Client: My target is the phosphohistidine phosphatase SixA from an unclassified Kangiella: MIIRIMRHGDAPLISGQRQLSDTGIAEAGAMAQWLSSRQSFQAMLVSPLLRAQQTANEIESVTKSQYIRLDENLLKPESDPRIATSYFEALEYSSILLVSHMPLVVNLLEAWLPGQGRYFPTAAVAELEISERGVKLLSFTSPANIDSSL

The starting design is an 88-residue minibinder: SPEEEIEDFLARAMPRASEEQRAFFRRLLRLARRNAGSRRGRLVIKALELLEEPRRSGEPSPDVRRFVYAALMRFKKVLLRELRRRSQ

Predicted structure:
Amino acid sequence: MIIRIMRHGDAPLISGQRQLSDTGIAEAGAMAQWLSSRQSFQAMLVSPLLRAQQTANEIESVTKSQYIRLDENLLKPESDPRIATSYFEALEYSSILLVSHMPLVVNLLEAWLPGQGRYFPTAAVAELEISERGVKLLSFTSPANIDSSL
Amino acid sequence: SPEEEIEDFLARAMPRASEEQRAFFRRLLRLARRNAGSRRGRLVIKALELLEEPRRSGEPSPDVRRFVYAALMRFKKVLLRELRRRSQ
């Protein structure tokens, strides 16, 4: 099973709401192009918060593969990572993209790979492989290092 | 005991389930415990652990219930395949 953990793009307060800046849109677009170079995913699960929804909108605008988009409350910033990791592993998909927030993205990475938790720049993606033999970090890619990942 | 954990789980997660539903999920949980060496069996055991954590109301959250059902349904598919294989 392939799981990709993504933090939303840059999202300052704009007109009283946290929403993607022009930088956040560009970040999401760049990572969407990078995601298109990777193994496709069957489902994109997205936090219901506006900044995550906008990030997913940019991903859909760039990616051409077919997948199901689902809203997922377990991807909110304060969610319990033990419940979230267990639920995502129990899904019948071979590959998924998770669009979420700090601090949950760090806590998901740490829960799946103890000692590997780290700060996620905006729009950064951790790519994991989960099998009967364990969990492996395949890549950790952000807008700043996307060329070195390719 | 394993049997008490299964009955406690069913009482908490499915308080309004019919006896037929309880009997079905009871069988699935027993088989998951016998198959704890597999990833799917371990997911069901983890579901039981999360249900046994102290809760203010004594009822599991909707998210824990969703996980439990997903884990059991995934394990059910494995069990049905094994039962068909043994009958051939």

Where do they meet?

Consultant: Mainly along binder helices 3 and 4. The binder's Leu43, Val64, Phe67 and Ala70 cover a helical patch formed by target Ile83, Ser86, Tyr87, Glu89 and Ala90. Around it, binder Arg39, Arg42, Arg66 and Lys77 form salt bridges with target Glu89, Glu132, Glu72 and Glu92, respectively, and binder Glu53 pairs with target Arg82. Every structure and change in binding here is computed, not measured.

Client: In the first round, the p.Arg39Ile variant and the starting design are predicted to bind about equally. True or false?

Consultant: False; the variant is predicted to bind worse. Binder Arg39 holds target Glu89 through both a salt bridge and a hydrogen bond to its backbone. Isoleucine's side chain can supply neither, which probably explains the drop, though the variant cannot be placed reliably on the target.

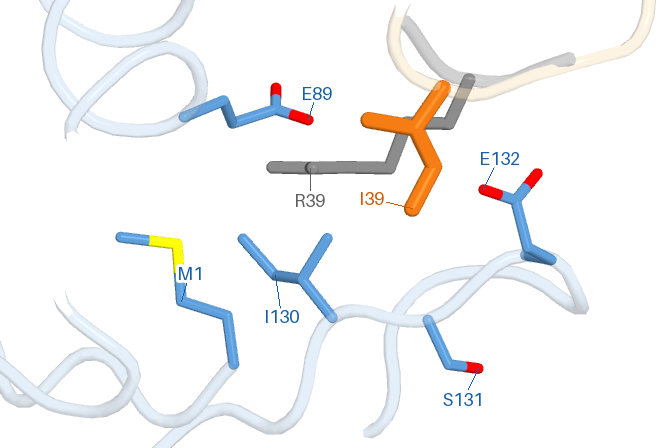
The p.Arg39Ile variant is overlaid on the earlier pose, with the old side chain gray, the new one orange, and target residues including Glu89 and Glu132 blue. The close-ups each come from a single predicted structure, whose polar contacts are dashed; the text follows the consensus of the predictions, so the two can differ.

Client: Should p.Phe67Arg be avoided?

Consultant: Yes, predicted binding drops. Binder Phe67 lies against target Ser86, Tyr87 and Ala90. The arginine's contacts are uncertain, but burying a charge on this uncharged patch is likely to be costly.

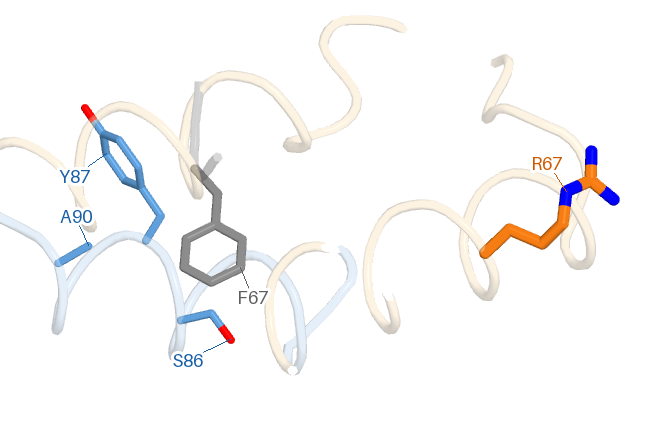
The p.Phe67Arg variant is overlaid on the earlier pose beside target Ser86, Tyr87 and Ala90.

Client: Can you tell me how binding shifts, if at all, with p.Lys77Asn?

Consultant: It shifts downward in the prediction. No dependable arrangement emerges for the variant, but a short, neutral asparagine cannot replace the salt bridge from binder Lys77 to target Glu92.

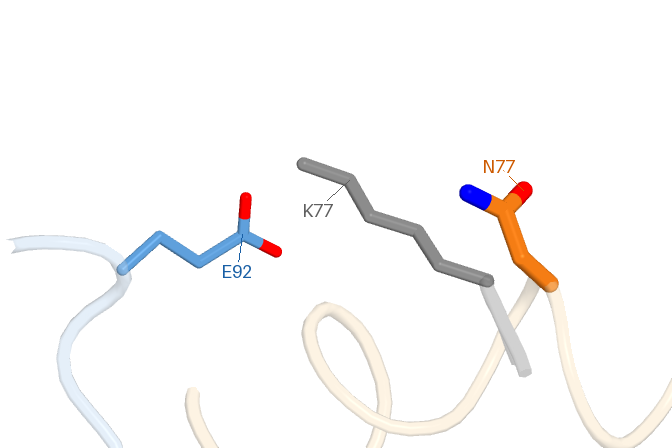
Here p.Lys77Asn appears with target Glu92.

Client: Tell me what p.Asp63Phe does to affinity.

Consultant: It is predicted to lower it, so the starting design remains the current lead. Binder Asp63, in helix 4, rests against target Leu74. A bulky ring may not fit there, although the modelled complex is too uncertain to show that.

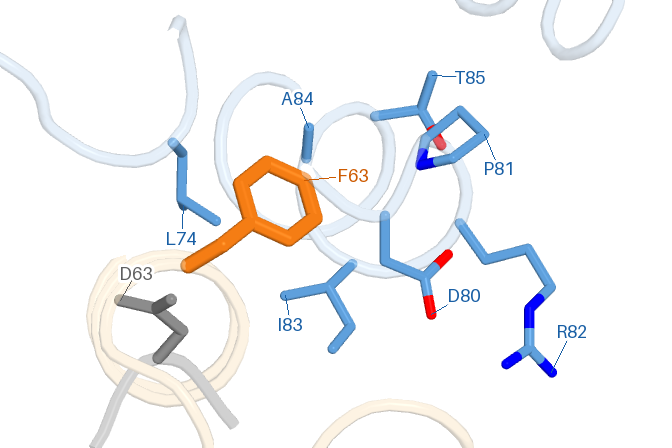
The p.Asp63Phe variant is overlaid on the earlier pose near target Leu74, Asp80 and Ile83.

Client: Does p.Lys46Arg raise, lower or preserve binding?

Consultant: It raises predicted binding, and this variant becomes the current lead. Binder Lys46, in helix 3, only grazes target Ser86, whereas arginine hydrogen-bonds to it. Its longer reach and additional donors may be what helps, even though binder Glu53 loses its salt bridge to target Arg82.

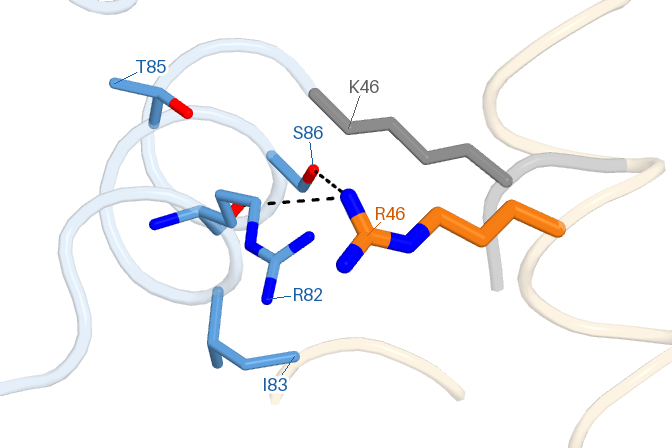
Target Arg82, Ile83, Thr85 and Ser86 are drawn around p.Lys46Arg.

Client: The p.Arg46Gln variant and the current lead should bind about equally. True or false?

Consultant: False; it is expected to bind far worse. Glutamine is shorter and uncharged, so it may miss target Ser86, which arginine reaches. Without a trustworthy structure, that remains an inference.

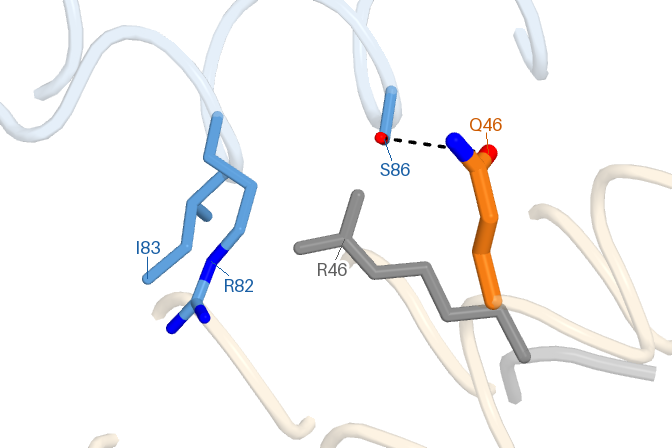
Here p.Arg46Gln appears with target Arg82, Ile83 and Ser86.

Client: Should I avoid p.Phe67Ala?

Consultant: No, it greatly boosts predicted binding and is carried forward. Of the ring's contacts with target Ser86, Tyr87 and Ala90, alanine keeps only Tyr87, but the surroundings rearrange. Binder Arg42 gains a hydrogen bond to the backbone of target Glu132, and binder Leu50 meets target Arg82. Binder Arg46 trades target Ser86 for a salt bridge with Glu89, while binder Arg74 loses its hydrogen bond to the backbone of target Leu91. A small side chain plausibly lets the helices settle in a way that neither phenylalanine nor arginine allows.

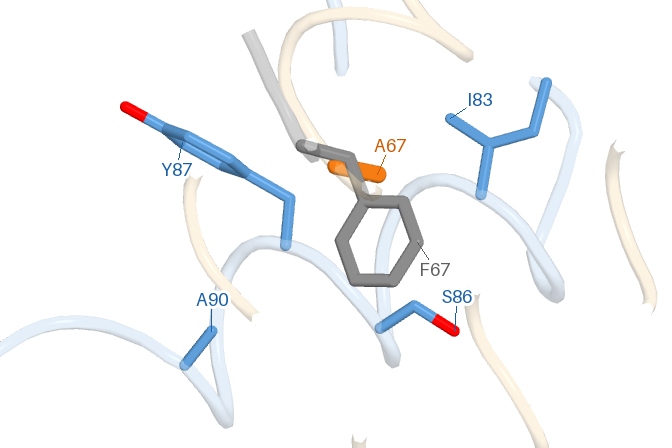
Target Ile83, Ser86, Tyr87 and Ala90 are drawn around p.Phe67Ala.

Client: How does binding shift, if at all, with p.Leu10Phe/p.Gly37Arg/p.Arg74Lys?

Consultant: Computed binding shifts downward. Binder position 10 has no lasting target contact, and loop position 37 only brushes target Glu132, before and after. At binder position 74, lysine hydrogen-bonds to the backbone of target Glu89 and Leu91 but lacks the salt bridge arginine makes with Glu92 in the current lead. Binder Arg42 also loses its hydrogen bond to target Glu132. These losses may matter, but no single substitution can be blamed.

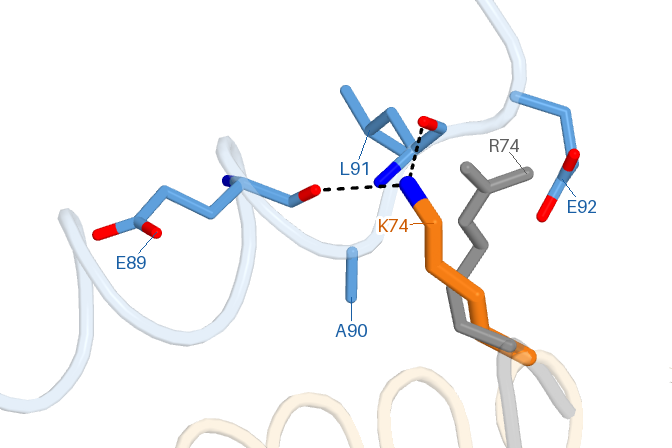
Here p.Arg74Lys appears with target Glu89, Ala90, Leu91 and Glu92.

Client: Tell me what p.Ala11Ser does to affinity.

Consultant: It leaves predicted affinity about unchanged and is not kept. Neither residue at this helix 1 position engages the target, and a new contact between binder Asp63 and target Ile83 brings no evident benefit.

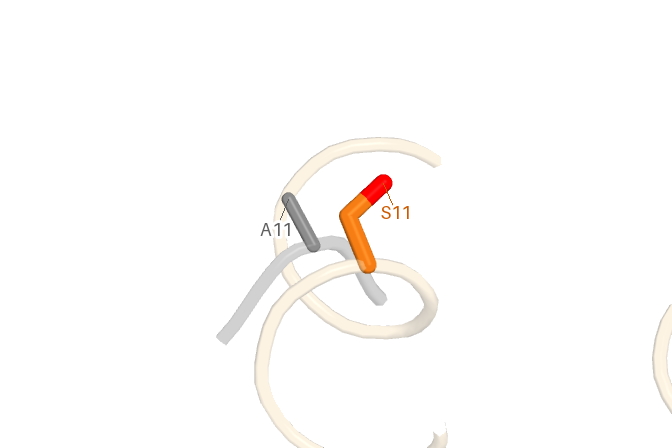
The p.Ala11Ser site is shown, with no target residue near enough to draw.

Client: Indicate whether p.Pro2Leu/p.Ser61Asp/p.Arg86Ala raises, lowers or preserves binding.

Consultant: It raises modelled binding, and all three substitutions join the current lead. They sit in helix 1, a loop and helix 4, respectively, without steady target contacts before or after. Elsewhere, binder Ala67 picks up target Ser86, and binder Glu53 is no longer close to the like-charged target Asp80. The benefit may be indirect, and it cannot be assigned to any one substitution.

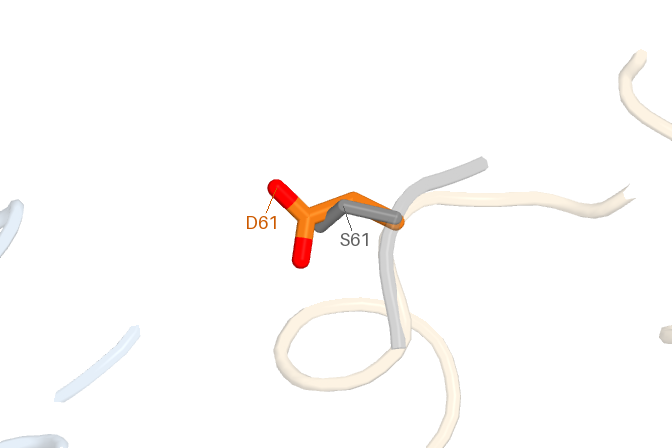
The p.Ser61Asp site is shown, with no target residue near enough to draw.

Client: The p.Val64Met variant is expected to bind about as well as the current lead. True or false?

Consultant: False; its predicted binding is worse. Both side chains lean on target Ile83, and binder Arg39 even gains packing against target Glu132, so the contacts do not explain the drop.

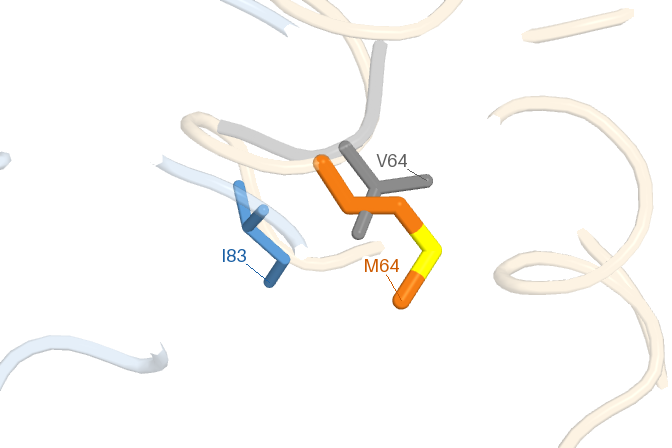
Here p.Val64Met appears with target Ile83.

Client: Is p.Leu50Phe one to avoid?

Consultant: Yes, predicted binding drops sharply. Binder Leu50, in helix 3, sits against target Arg82 and Ile83. Phenylalanine keeps both and reaches target Ser86, but binder Ala67 loses its own contact with that serine. The larger ring may disturb the fit nearby.

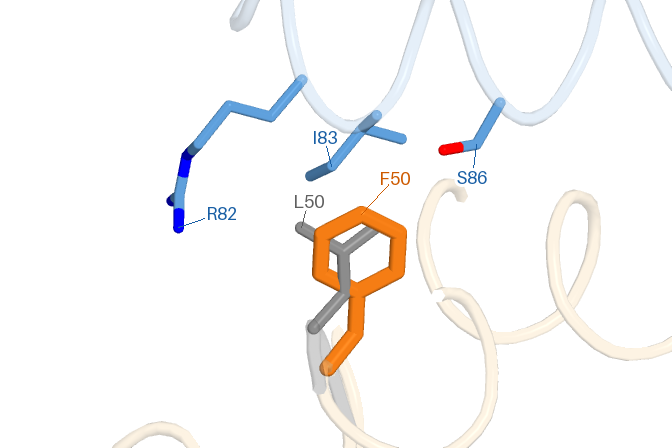
Target Arg82, Ile83 and Ser86 are drawn around p.Leu50Phe.

Client: Can you say how binding shifts, if at all, with p.Arg40Lys/p.Tyr69Glu/p.Arg74Lys?

Consultant: It is predicted to shift downward. Binder position 40 goes from no stable contact to skimming target Glu132, and position 69 has none either way. Binder Lys74 again hydrogen-bonds to the backbone of target Glu89 and Leu91, keeping arginine's packing against Ala90 but not Glu92. Both rounds with this lysine fare worse, which casts suspicion on it without isolating it.

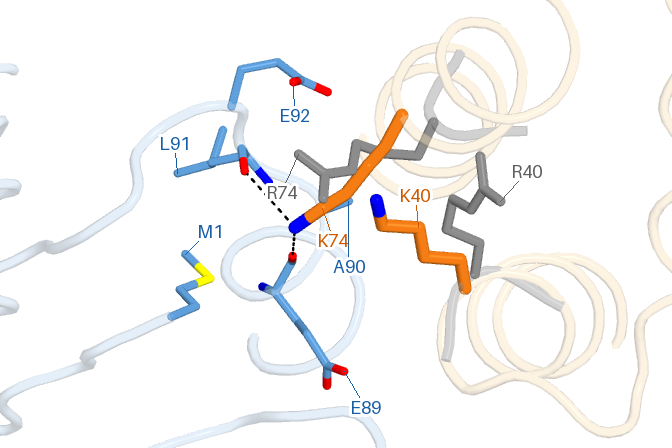
Here p.Arg74Lys and p.Arg40Lys appear with target residues including Glu89, Leu91 and Glu92.

Client: Tell me what p.Arg42Glu/p.Arg66Lys/p.Arg74Phe does to affinity.

Consultant: It lowers computed affinity a great deal. Binder Glu42 loses arginine's hydrogen bond to the backbone of target Glu132 and may be repelled by that acidic residue. Binder Lys66 keeps the salt bridge to target Glu72 and touches Leu74 and Tyr87, but lacks arginine's hydrogen bond to Tyr87. Binder Phe74 still covers target Ala90 and Glu92, while binder Ala67 parts from target Ser86. Each substitution's share is unknown.

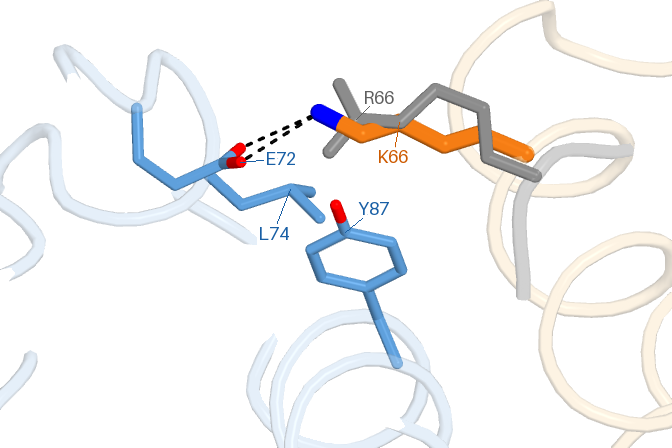
Target Glu72, Leu74 and Tyr87 are drawn around p.Arg66Lys.

Client: Does p.Arg39Phe/p.Leu50Pro/p.Glu53Val raise, lower or preserve binding?

Consultant: It lowers predicted binding severely, leaving no credible bound arrangement. In the current lead, binder Arg39 and Glu53 pair with target Glu89 and Arg82, and binder Leu50 contacts target Arg82 and Ile83. Nonpolar replacements cannot form those salt bridges, and proline may distort helix 3. Any of these could contribute.

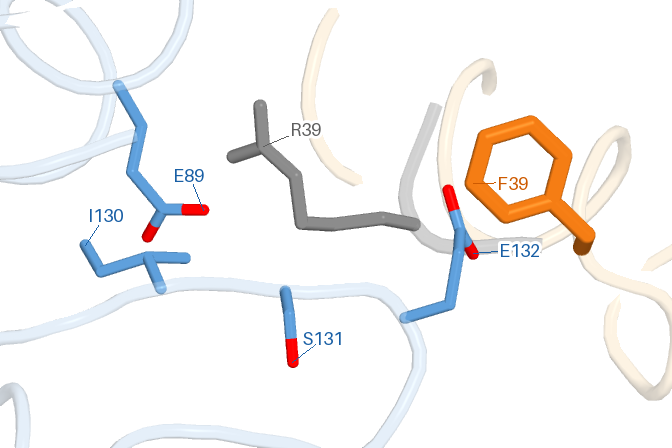
The p.Arg39Phe substitution is overlaid on the earlier pose near target Glu89, Ile130, Ser131 and Glu132.

Client: The p.Arg46Ala variant and the current lead are predicted to bind about equally. True or false?

Consultant: False; the variant is predicted to bind worse. Alanine gives up the salt bridge to target Glu89 and scarcely reaches Ser86. Binder Arg39 gains packing against target Glu89, while binder Arg74 loses its packing against target Glu92. As with glutamine, the loss of a long, positive side chain is a likely cause.

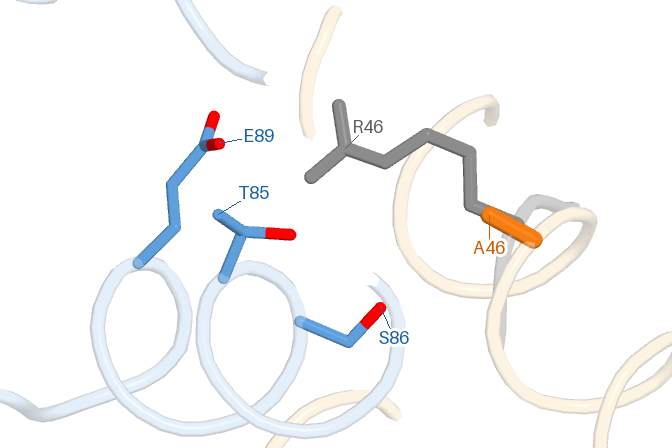
Here p.Arg46Ala appears with target Thr85, Ser86 and Glu89.

Client: Which design is best overall?

Consultant: The one carrying p.Pro2Leu/p.Lys46Arg/p.Ser61Asp/p.Phe67Ala/p.Arg86Ala. It is predicted to bind far better than the start, with a confidently modelled interface. Its sequence is: SLEEEIEDFLARAMPRASEEQRAFFRRLLRLARRNAGSRRGRLVIRALELLEEPRRSGEPDPDVRRAVYAALMRFKKVLLRELRRASQ

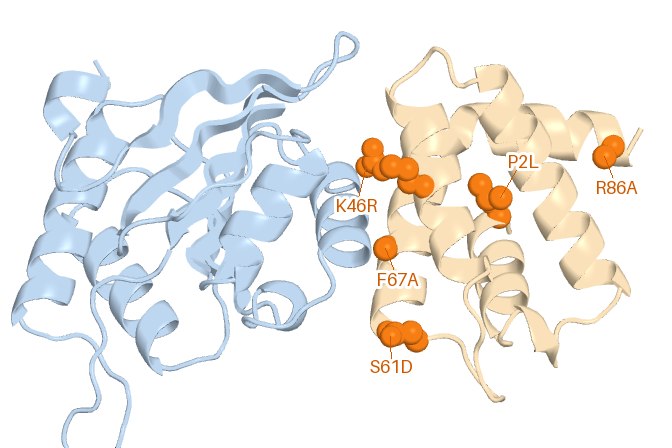
The final complex shows the target in pale blue and the binder in pale orange, with side chains that differ from the start as orange spheres.

Client: What does this target want from a binder?

Consultant: The predictions favor compact nonpolar side chains at the centre. Binder Leu43, Leu50, Val64, Ala67 and Ala70 cover the target helix from Arg82 to Ala90. Alanine at 67 gives the largest predicted gain, whereas larger residues at 50 and 64 fare worse despite keeping their contacts.

Around that centre, they favor long, positive side chains facing the target's acidic rim: binder Arg39 and Arg46 at target Glu89, Arg42 at the backbone of target Glu132, Arg66 at target Glu72 and Tyr87, and Arg74 at target Ala90 and Glu92. Single substitutions support positions 39 and 46, while the evidence for 42, 66 and 74 comes from combinations. Binder Glu53 complements target Arg82, and binder Asp63 rests on target Leu74.

They disfavor bulky replacements at binder positions 50, 63 and 64, a large or positively charged residue at 67, and removal of the positive charge at 39 or 46. The same goes for the charge at 77, at least in the starting design.